# Substitutions in a nanobody designed against a chemotaxis protein

The starting design is a 114-residue nanobody that meets its target, a chemotaxis protein, with all three CDR loops and part of its framework. Every structure and change in binding described here is computed from predicted interfaces rather than measured.

Target sequence: MKLEGMILDDSDIIQETKTDRGTGQQIQIGKLNLITTNPTSTIEVKIGTDLWNGGEGGKILKQFIGKRMNFEVEYKAFSFGNDEGKHVSLTGFHLFALPESNK

Starting nanobody: DVQLQESGGGLVQAGGSLRLSCAASGSTDRLYVWGWWRQAPGKEREFVARILDYTVTYLADSVKGRFTISIDSAENTLALQMNRLKPEDTAVYYCFAVRRRFYWGQGTQVTVSS

Predicted complex (target, then binder):
């Protein structure tokens, strides 16, 4: 689906570190805070390892700061316990594809 | 509809200070985001600062420690206090707001001479 919004600043493109369930390795993922108007809100969009790509996804997203545009997202509604018994939630919007450059 | 009008721009020496104001009118009782963007000649617009839902402030890294943003609810105005100004701060400063739409002011020129 498409989510219309705007990235306002570099601080709205955030790197996070998580432990991968399958390998136990620490991996880098991203988080994007979008300002939307329909509804009027801040909507968090999670960015998986593939699209975050060690931070390169964030650099691509920075090119779109200040631009009102559609972001390709997928809504996922699930959570699970990890091997340590802690609750982990992936519920919410996830980035489906990086925006394409205008150039 | 919301109308935004900036004031307080001008010419200032490097190291000086300016205070910008943005008056809001129309259906403006509570804006979700209220803030400032700037645009230097030949460059794209750059985020400066915002207040989210009258509670949390955000400032661009380039202005942290030098600029302060605040709302005067009684006068329904947003202020940007700009201290230790640098020539790089030279730009047109636009007030912007979010409530069901994005709203933009006409801009106020800030020129910082070296």
């Amino acid at each position: 689906m498409k989510l219309e919004g705007m990235i306002l600043d570099d601080s709205d493109i955030i790197q996070e570190t998580k432990t991968d369930r399958g390998t136990g390795q620490q991996i880098q993922i991203g988080k994007l805070n979008l300002i939307t108007t329909n509804p009027t809100s801040t909507i968090e969009v999670k960015i998986g390892t593939d699209l975050w790509n060690g931070g390169e996804g964030g650099k691509i997203l920075k090119q779109f700061i200040g631009k009102r545009m559609n972001f390709e997202v997928e809504y996922k509604a699930f959570s699970f316990g990890n091997d340590e018994g802690k609750h982990v939630s992936l519920t919410g919007f996830h980035l489906f594809a990086l925006p394409e450059s205008n150039k | 509809d919301v109308q935004l009008q900036e004031s307080g721009g001008g010419l200032v020496q490097a190291g000086g200070s300016l205070r910008l104001s943005c008056a809001a009118s129309g259906s403006t009782d509570r804006l979700y985001v209220w803030g400032w963007w700037r645009q230097a000649p030949g460059k794209e617009r750059e985020f400066v600062a915002r207040i989210l839902d009258y509670t949390v402030t955000y400032l661009a890294d380039s202005v942290k420690g030098r600029f302060t943003i605040s709302i005067d609810s009684a006068e329904n105005t947003l202020a940007l206090q700009m201290n230790r100004l640098k020539p790089e701060d030279t730009a047109v400063y636009y007030c912007f707001a979010v409530r069901r739409r994005f709203y933009w002011g006409q801009g106020t020129q800030v020129t910082v001479s070296s």

Numbering is sequential along each chain and follows no antibody scheme. The binder's Trp37, Phe47, Arg50 and Phe96 gather around target Leu8, and Arg50 also forms a salt bridge with target Asp12. Binder Val33, Val98 and Phe102 rest against target Ile35, while binder Tyr32 and Arg100 hydrogen-bond to the target's Thr40 to Thr42 stretch. Each trial changes the parent, the best design so far, and is compared with it.

Trial 1. Arg99Glu + Arg101Asp + Phe102Tyr improves predicted binding. Arg101 only grazed target Thr37, whereas Asp101 forms a salt bridge with target Arg68. Tyr102 keeps the ring's contacts with target Met6, Thr37 and Arg68 and adds a hydrogen bond to the backbone of target Ile35. Glu99 takes over from Arg100 in making a backbone hydrogen bond to target Thr40. Better charge pairing and the added hydroxyl may both help, and all three substitutions are kept.

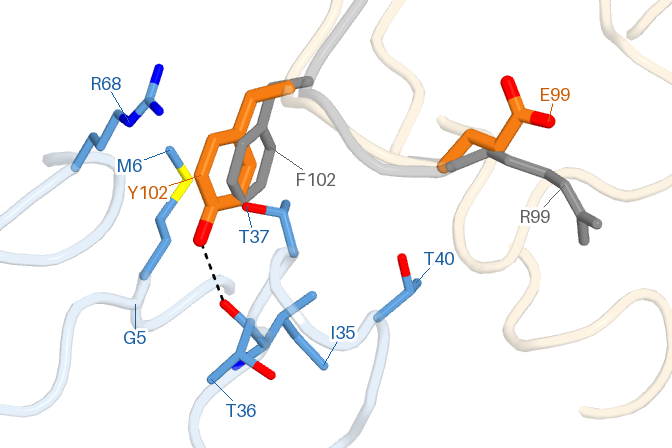
Phe102Tyr and Arg99Glu near target Met6, Ile35, Thr40 and Arg68, with old side chains gray, new ones orange and target residues blue. In every panel, a dashed line is a polar contact in that particular model; only those that persist from model to model count as bonds in the text.

Trial 2. With Arg100Lys + Asp101Val + Tyr102Leu, the design is expected to be a much weaker binder. It has no reliable pose, so any explanation rests on the parent's contacts. Valine cannot form the salt bridge with target Arg68, and leucine lacks both the ring and the hydroxyl of tyrosine.

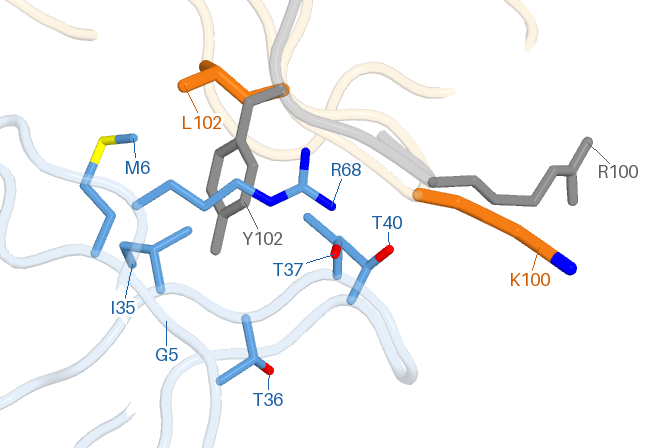
Tyr102Leu and Arg100Lys, overlaid on the parent's pose near target Met6, Thr37, Thr40 and Arg68.

Trial 3. Tyr58Asp + Val98Pro + Asp101Gln is far less likely to bind, by the model, and its placement is uncertain. Glutamine offers target Arg68 no opposite charge. Proline restricts the backbone and may distort CDR3 where Val98 lay against target Ile35. The parent stays.

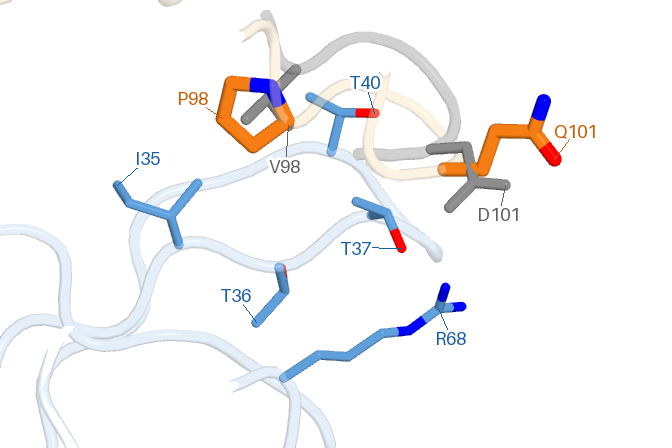
Val98Pro and Asp101Gln on the parent's pose, beside target Ile35, Thr37 and Arg68.

Trial 4. Tyr32Val + Phe96Ser + Val98Ile + Arg100Gln sharply reduces predicted binding, leaving no dependable pose. Valine has no polar group to offer target Thr42, and serine is too small and polar to replace Phe96 against target Met6 and Leu8. Either loss could matter.

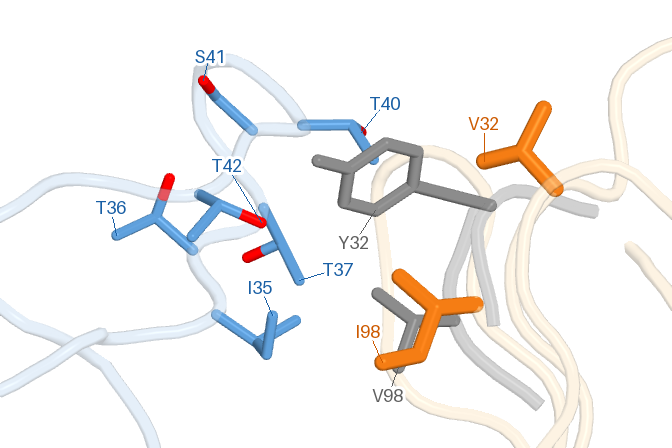
Tyr32Val and Val98Ile on the parent's pose, with target Ile35, Thr40, Ser41 and Thr42.

Trial 5. Tyr32His + Leu52Ile is expected to give a stronger binder. His32 preserves tyrosine's hydrogen bonds to target Thr42 and its contacts with target Thr40 and Ser41, but no longer packs against target Ile35. Leu52 brushed target Thr42, and Ile52 has no consistent contact. The contacts do not explain the gain, though they show that a smaller polar ring fits here. Both substitutions carry forward.

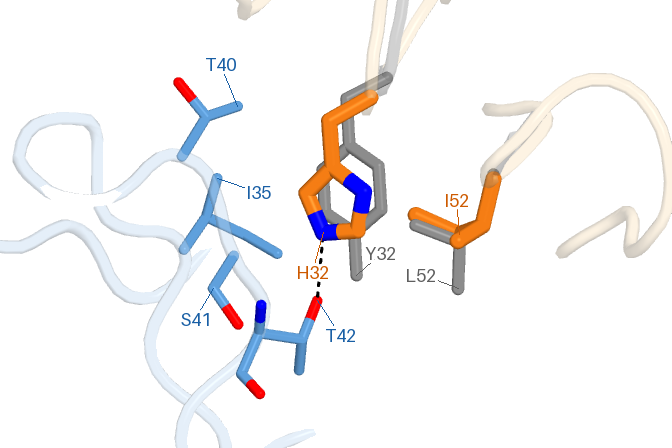
Tyr32His and Leu52Ile beside target Ile35, Thr40, Ser41 and Thr42.

Trial 6. After Arg100Gln + Tyr102Leu, predicted binding is greatly reduced, and the variant cannot be placed reliably. Arg100 only skimmed target Thr37 and Thr40, so the likelier cause is losing Tyr102, with its broad packing and its hydrogen bond to the backbone of target Ile35.

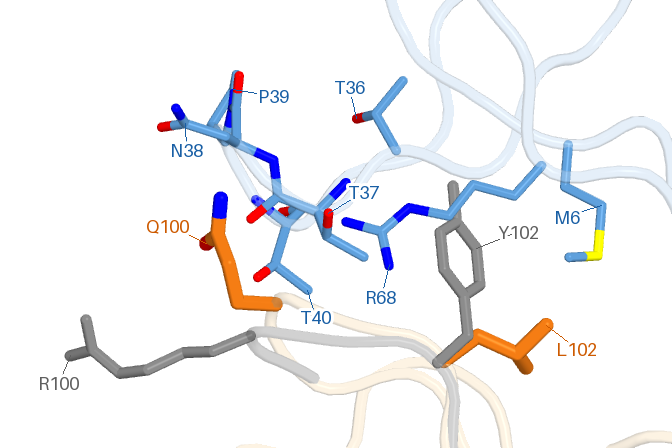
Tyr102Leu and Arg100Gln on the parent's pose, near target Met6, Thr37, Thr40 and Arg68.

Trial 7. Arg50Ile + Glu99Trp + Arg100Lys makes the design much less likely to bind, by the model. No clear pose emerges. Isoleucine might still lie against target Leu8, but it cannot pair with target Asp12 as Arg50 does. A bulky tryptophan may also disturb the backbone bond from position 99 to target Thr40.

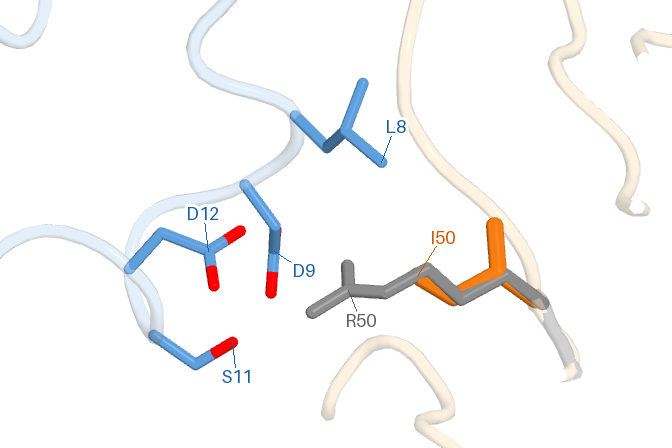
Arg50Ile on the parent's pose, with target Leu8, Asp9, Ser11 and Asp12.

Trial 8. His32Tyr + Phe96Tyr + Arg100Asn + Asp101Phe is expected to be a far weaker binder, and its contacts are unresolved. Earlier parents accommodated Tyr32, so that reversion probably does not explain so large a drop. More plausible causes are removing the charge that faces target Arg68 and adding a hydroxyl near the target's nonpolar Met6 and Leu8.

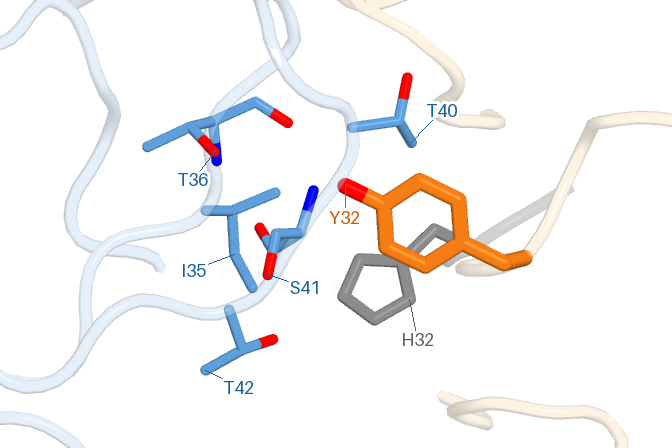
His32Tyr on the parent's pose, near target Ile35, Thr40, Ser41 and Thr42.

Trial 9. For His32Ser + Arg50Lys + Phe96Asn + Tyr102Phe, predicted binding is much reduced, with no trustworthy pose. Serine and asparagine replace rings that lay against target Thr40 and Leu8, respectively. Lysine keeps the charge facing target Asp12 but changes its geometry, and phenylalanine drops the tyrosine hydroxyl. Several contacts may weaken at once.

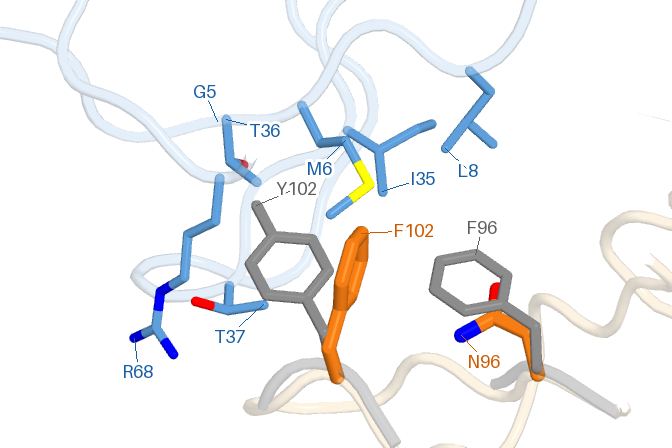
Tyr102Phe and Phe96Asn on the parent's pose, with target Met6, Leu8, Ile35 and Arg68.

Trial 10. Thr28Ile + Val56Lys + Arg100Gly is more likely to bind, by the model. Positions 28 and 56 have no lasting target contact before or after. Gly100 replaces a loosely touching arginine and takes over the backbone hydrogen bond to target Thr40 from Glu99, which now packs against that threonine. Glycine's flexibility may help the loop settle, although its effect is not isolated. This variant becomes the parent.

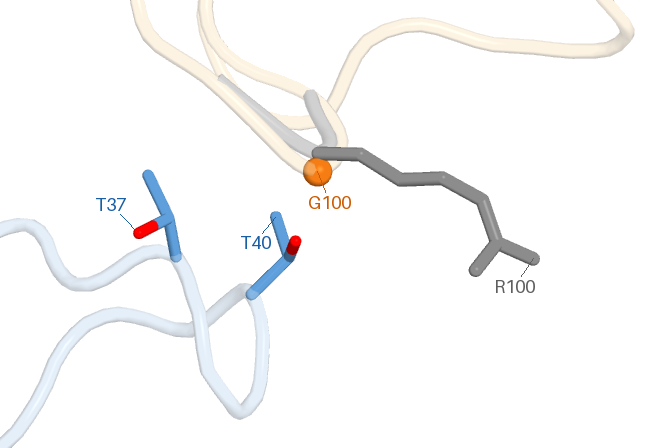
Arg100Gly beside target Thr37 and Thr40.

Trial 11. Phe96Val + Gly100Thr + Tyr102Phe is expected to make a much weaker binder. Its pose is uncertain, but valine offers less surface to target Met6 and Leu8, and threonine may stiffen the loop beside target Thr40. Phe102 probably also gives up the hydrogen bond to target Ile35.

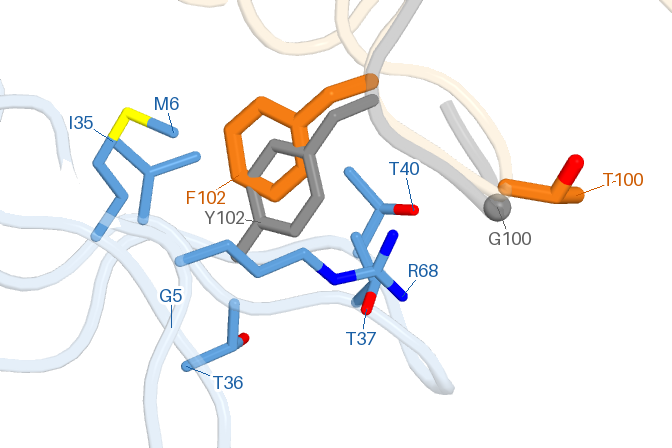
Tyr102Phe and Gly100Thr near target Met6, Ile35, Thr40 and Arg68.

Trial 12. Arg50Phe + Asp101Ile greatly reduces predicted binding and yields no reliable complex. Nonpolar side chains replace the salt-bridge partners of both target Asp12 and target Arg68. This suggests that at least one of these charge pairs matters, and that hydrophobic bulk does not make up for it.

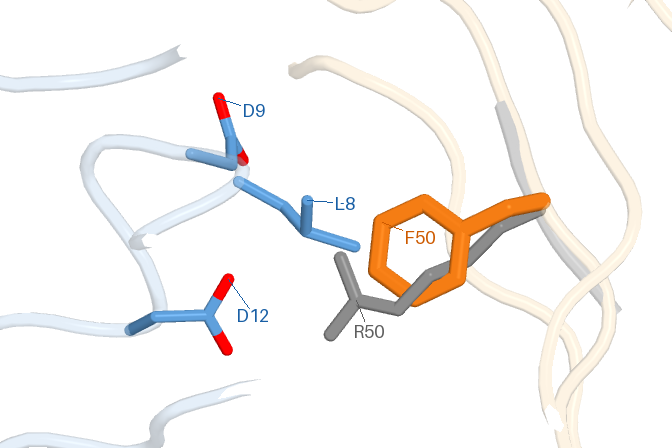
Arg50Phe on the parent's pose, beside target Leu8, Asp9 and Asp12.

Trial 13. With Arg30Ser + Trp34Ile + Ile52Glu + Tyr58Thr, predicted binding is improved. Ile52 at most grazed the target, whereas Glu52 packs against target Thr42 and hydrogen-bonds to it, a natural role for a carboxylate near a hydroxyl. Binder His32 gains a bond to the backbone of target Ser41 and packing against target Thr42. Thr58 lightly touches target Asp9 and Ser11, while positions 30 and 34 still have no consistent contact. The richer polar network may outweigh the packing lost between binder Phe96 and target Met6 and between binder Glu99 and target Thr40. All four substitutions are kept.

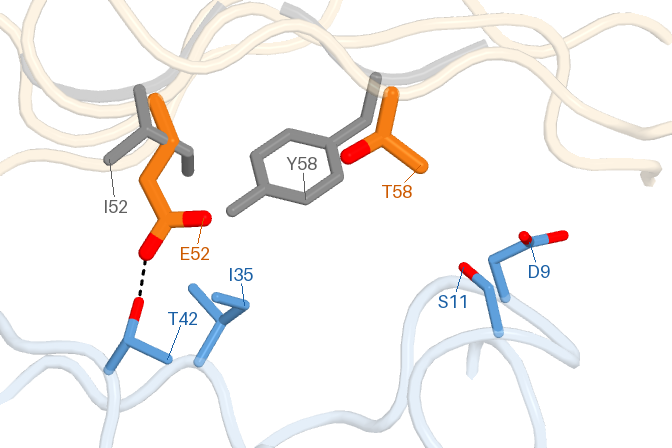
Ile52Glu and Tyr58Thr with target Asp9, Ser11, Ile35 and Thr42.

Trial 14. Glu52Arg + Val98Pro + Gly100Pro + Tyr102Arg is far less likely to bind, by the model, and has no settled pose. Two prolines may bend CDR3 away from target Ile35 and Thr40. Arg102 would bring a like charge toward target Arg68, and Arg52 removes the carboxylate beside target Thr42.

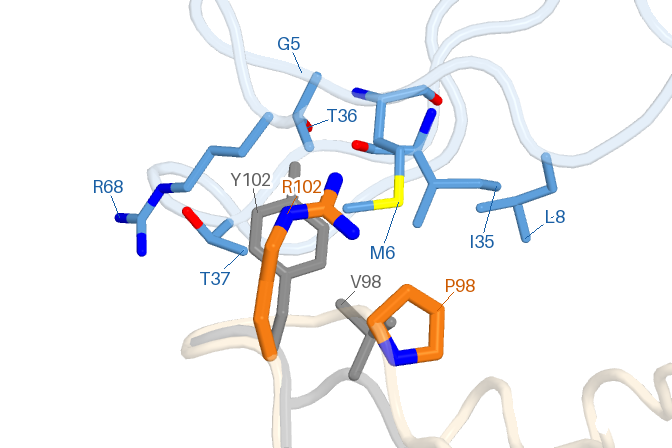
Tyr102Arg and Val98Pro on the parent's pose, near target Met6, Leu8, Ile35 and Arg68.

Trial 15. Glu52Thr + Gly100Thr + Tyr102Leu leaves predicted binding much reduced and the new contacts unclear. The shorter Thr52 may not reach target Thr42, and Thr100 has less backbone freedom than glycine. Leucine displaces a tyrosine that, in this parent, bonds to the backbones of both target Met6 and Ile35.

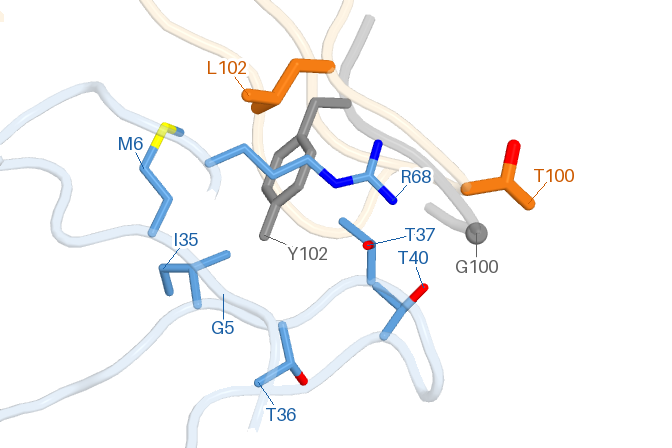
Tyr102Leu and Gly100Thr beside target Met6, Ile35, Thr40 and Arg68.

Trial 16. Val98Pro + Tyr102Leu is expected to be a far weaker binder, and its position on the target is uncertain. Both original residues engage target Ile35, valine by packing and tyrosine by a hydrogen bond, so the pair probably loosens the hold of CDR3 on that strand.

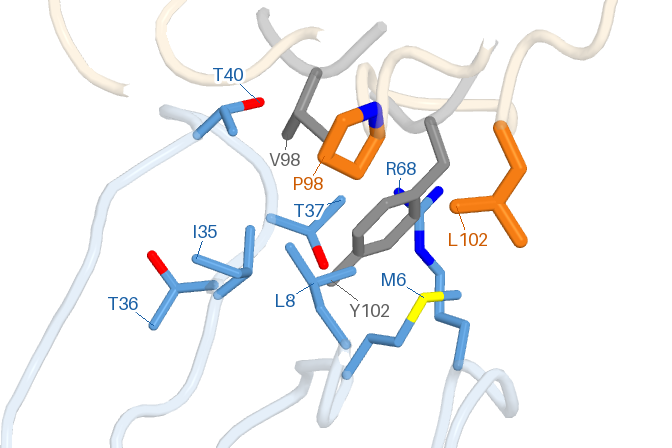
Tyr102Leu and Val98Pro with target Met6, Leu8, Ile35 and Arg68.

The best design overall comes from trial 13 and is expected to be a much stronger binder than the starting nanobody. It carries Thr28Ile + Arg30Ser + Tyr32His + Trp34Ile + Leu52Glu + Val56Lys + Tyr58Thr + Arg99Glu + Arg100Gly + Arg101Asp + Phe102Tyr.

Final sequence: DVQLQESGGGLVQAGGSLRLSCAASGSIDSLHVIGWWRQAPGKEREFVARIEDYTKTTLADSVKGRFTISIDSAENTLALQMNRLKPEDTAVYYCFAVEGDYYWGQGTQVTVSS

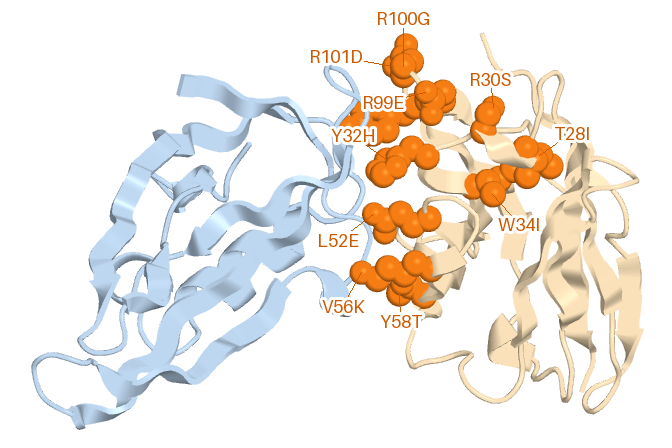
The whole final complex, with the target pale blue, the binder pale orange and side chains that differ from the start as orange spheres.

Because every trial combines substitutions, the needs of individual positions are inferences. The predictions favor a hydrophobic center, with binder Trp37, Phe47 and Phe96 around target Leu8, and binder Val33 and Val98 against target Ile35, although positions 33, 37 and 47 are never varied. They also favor two charge pairs: binder Arg50 with target Asp12, and binder Asp101 with target Arg68. At binder position 102, tyrosine supplies both a ring for packing and hydrogen bonds to the target's backbone. The target's polar Thr40 to Thr42 stretch appears to suit a polar ring at binder position 32, a carboxylate at 52 and a flexible glycine at 100.

The combinations to avoid, by these predictions, are those that remove either salt bridge, replace Phe96 or Tyr102, or put proline at binder position 98 or 100.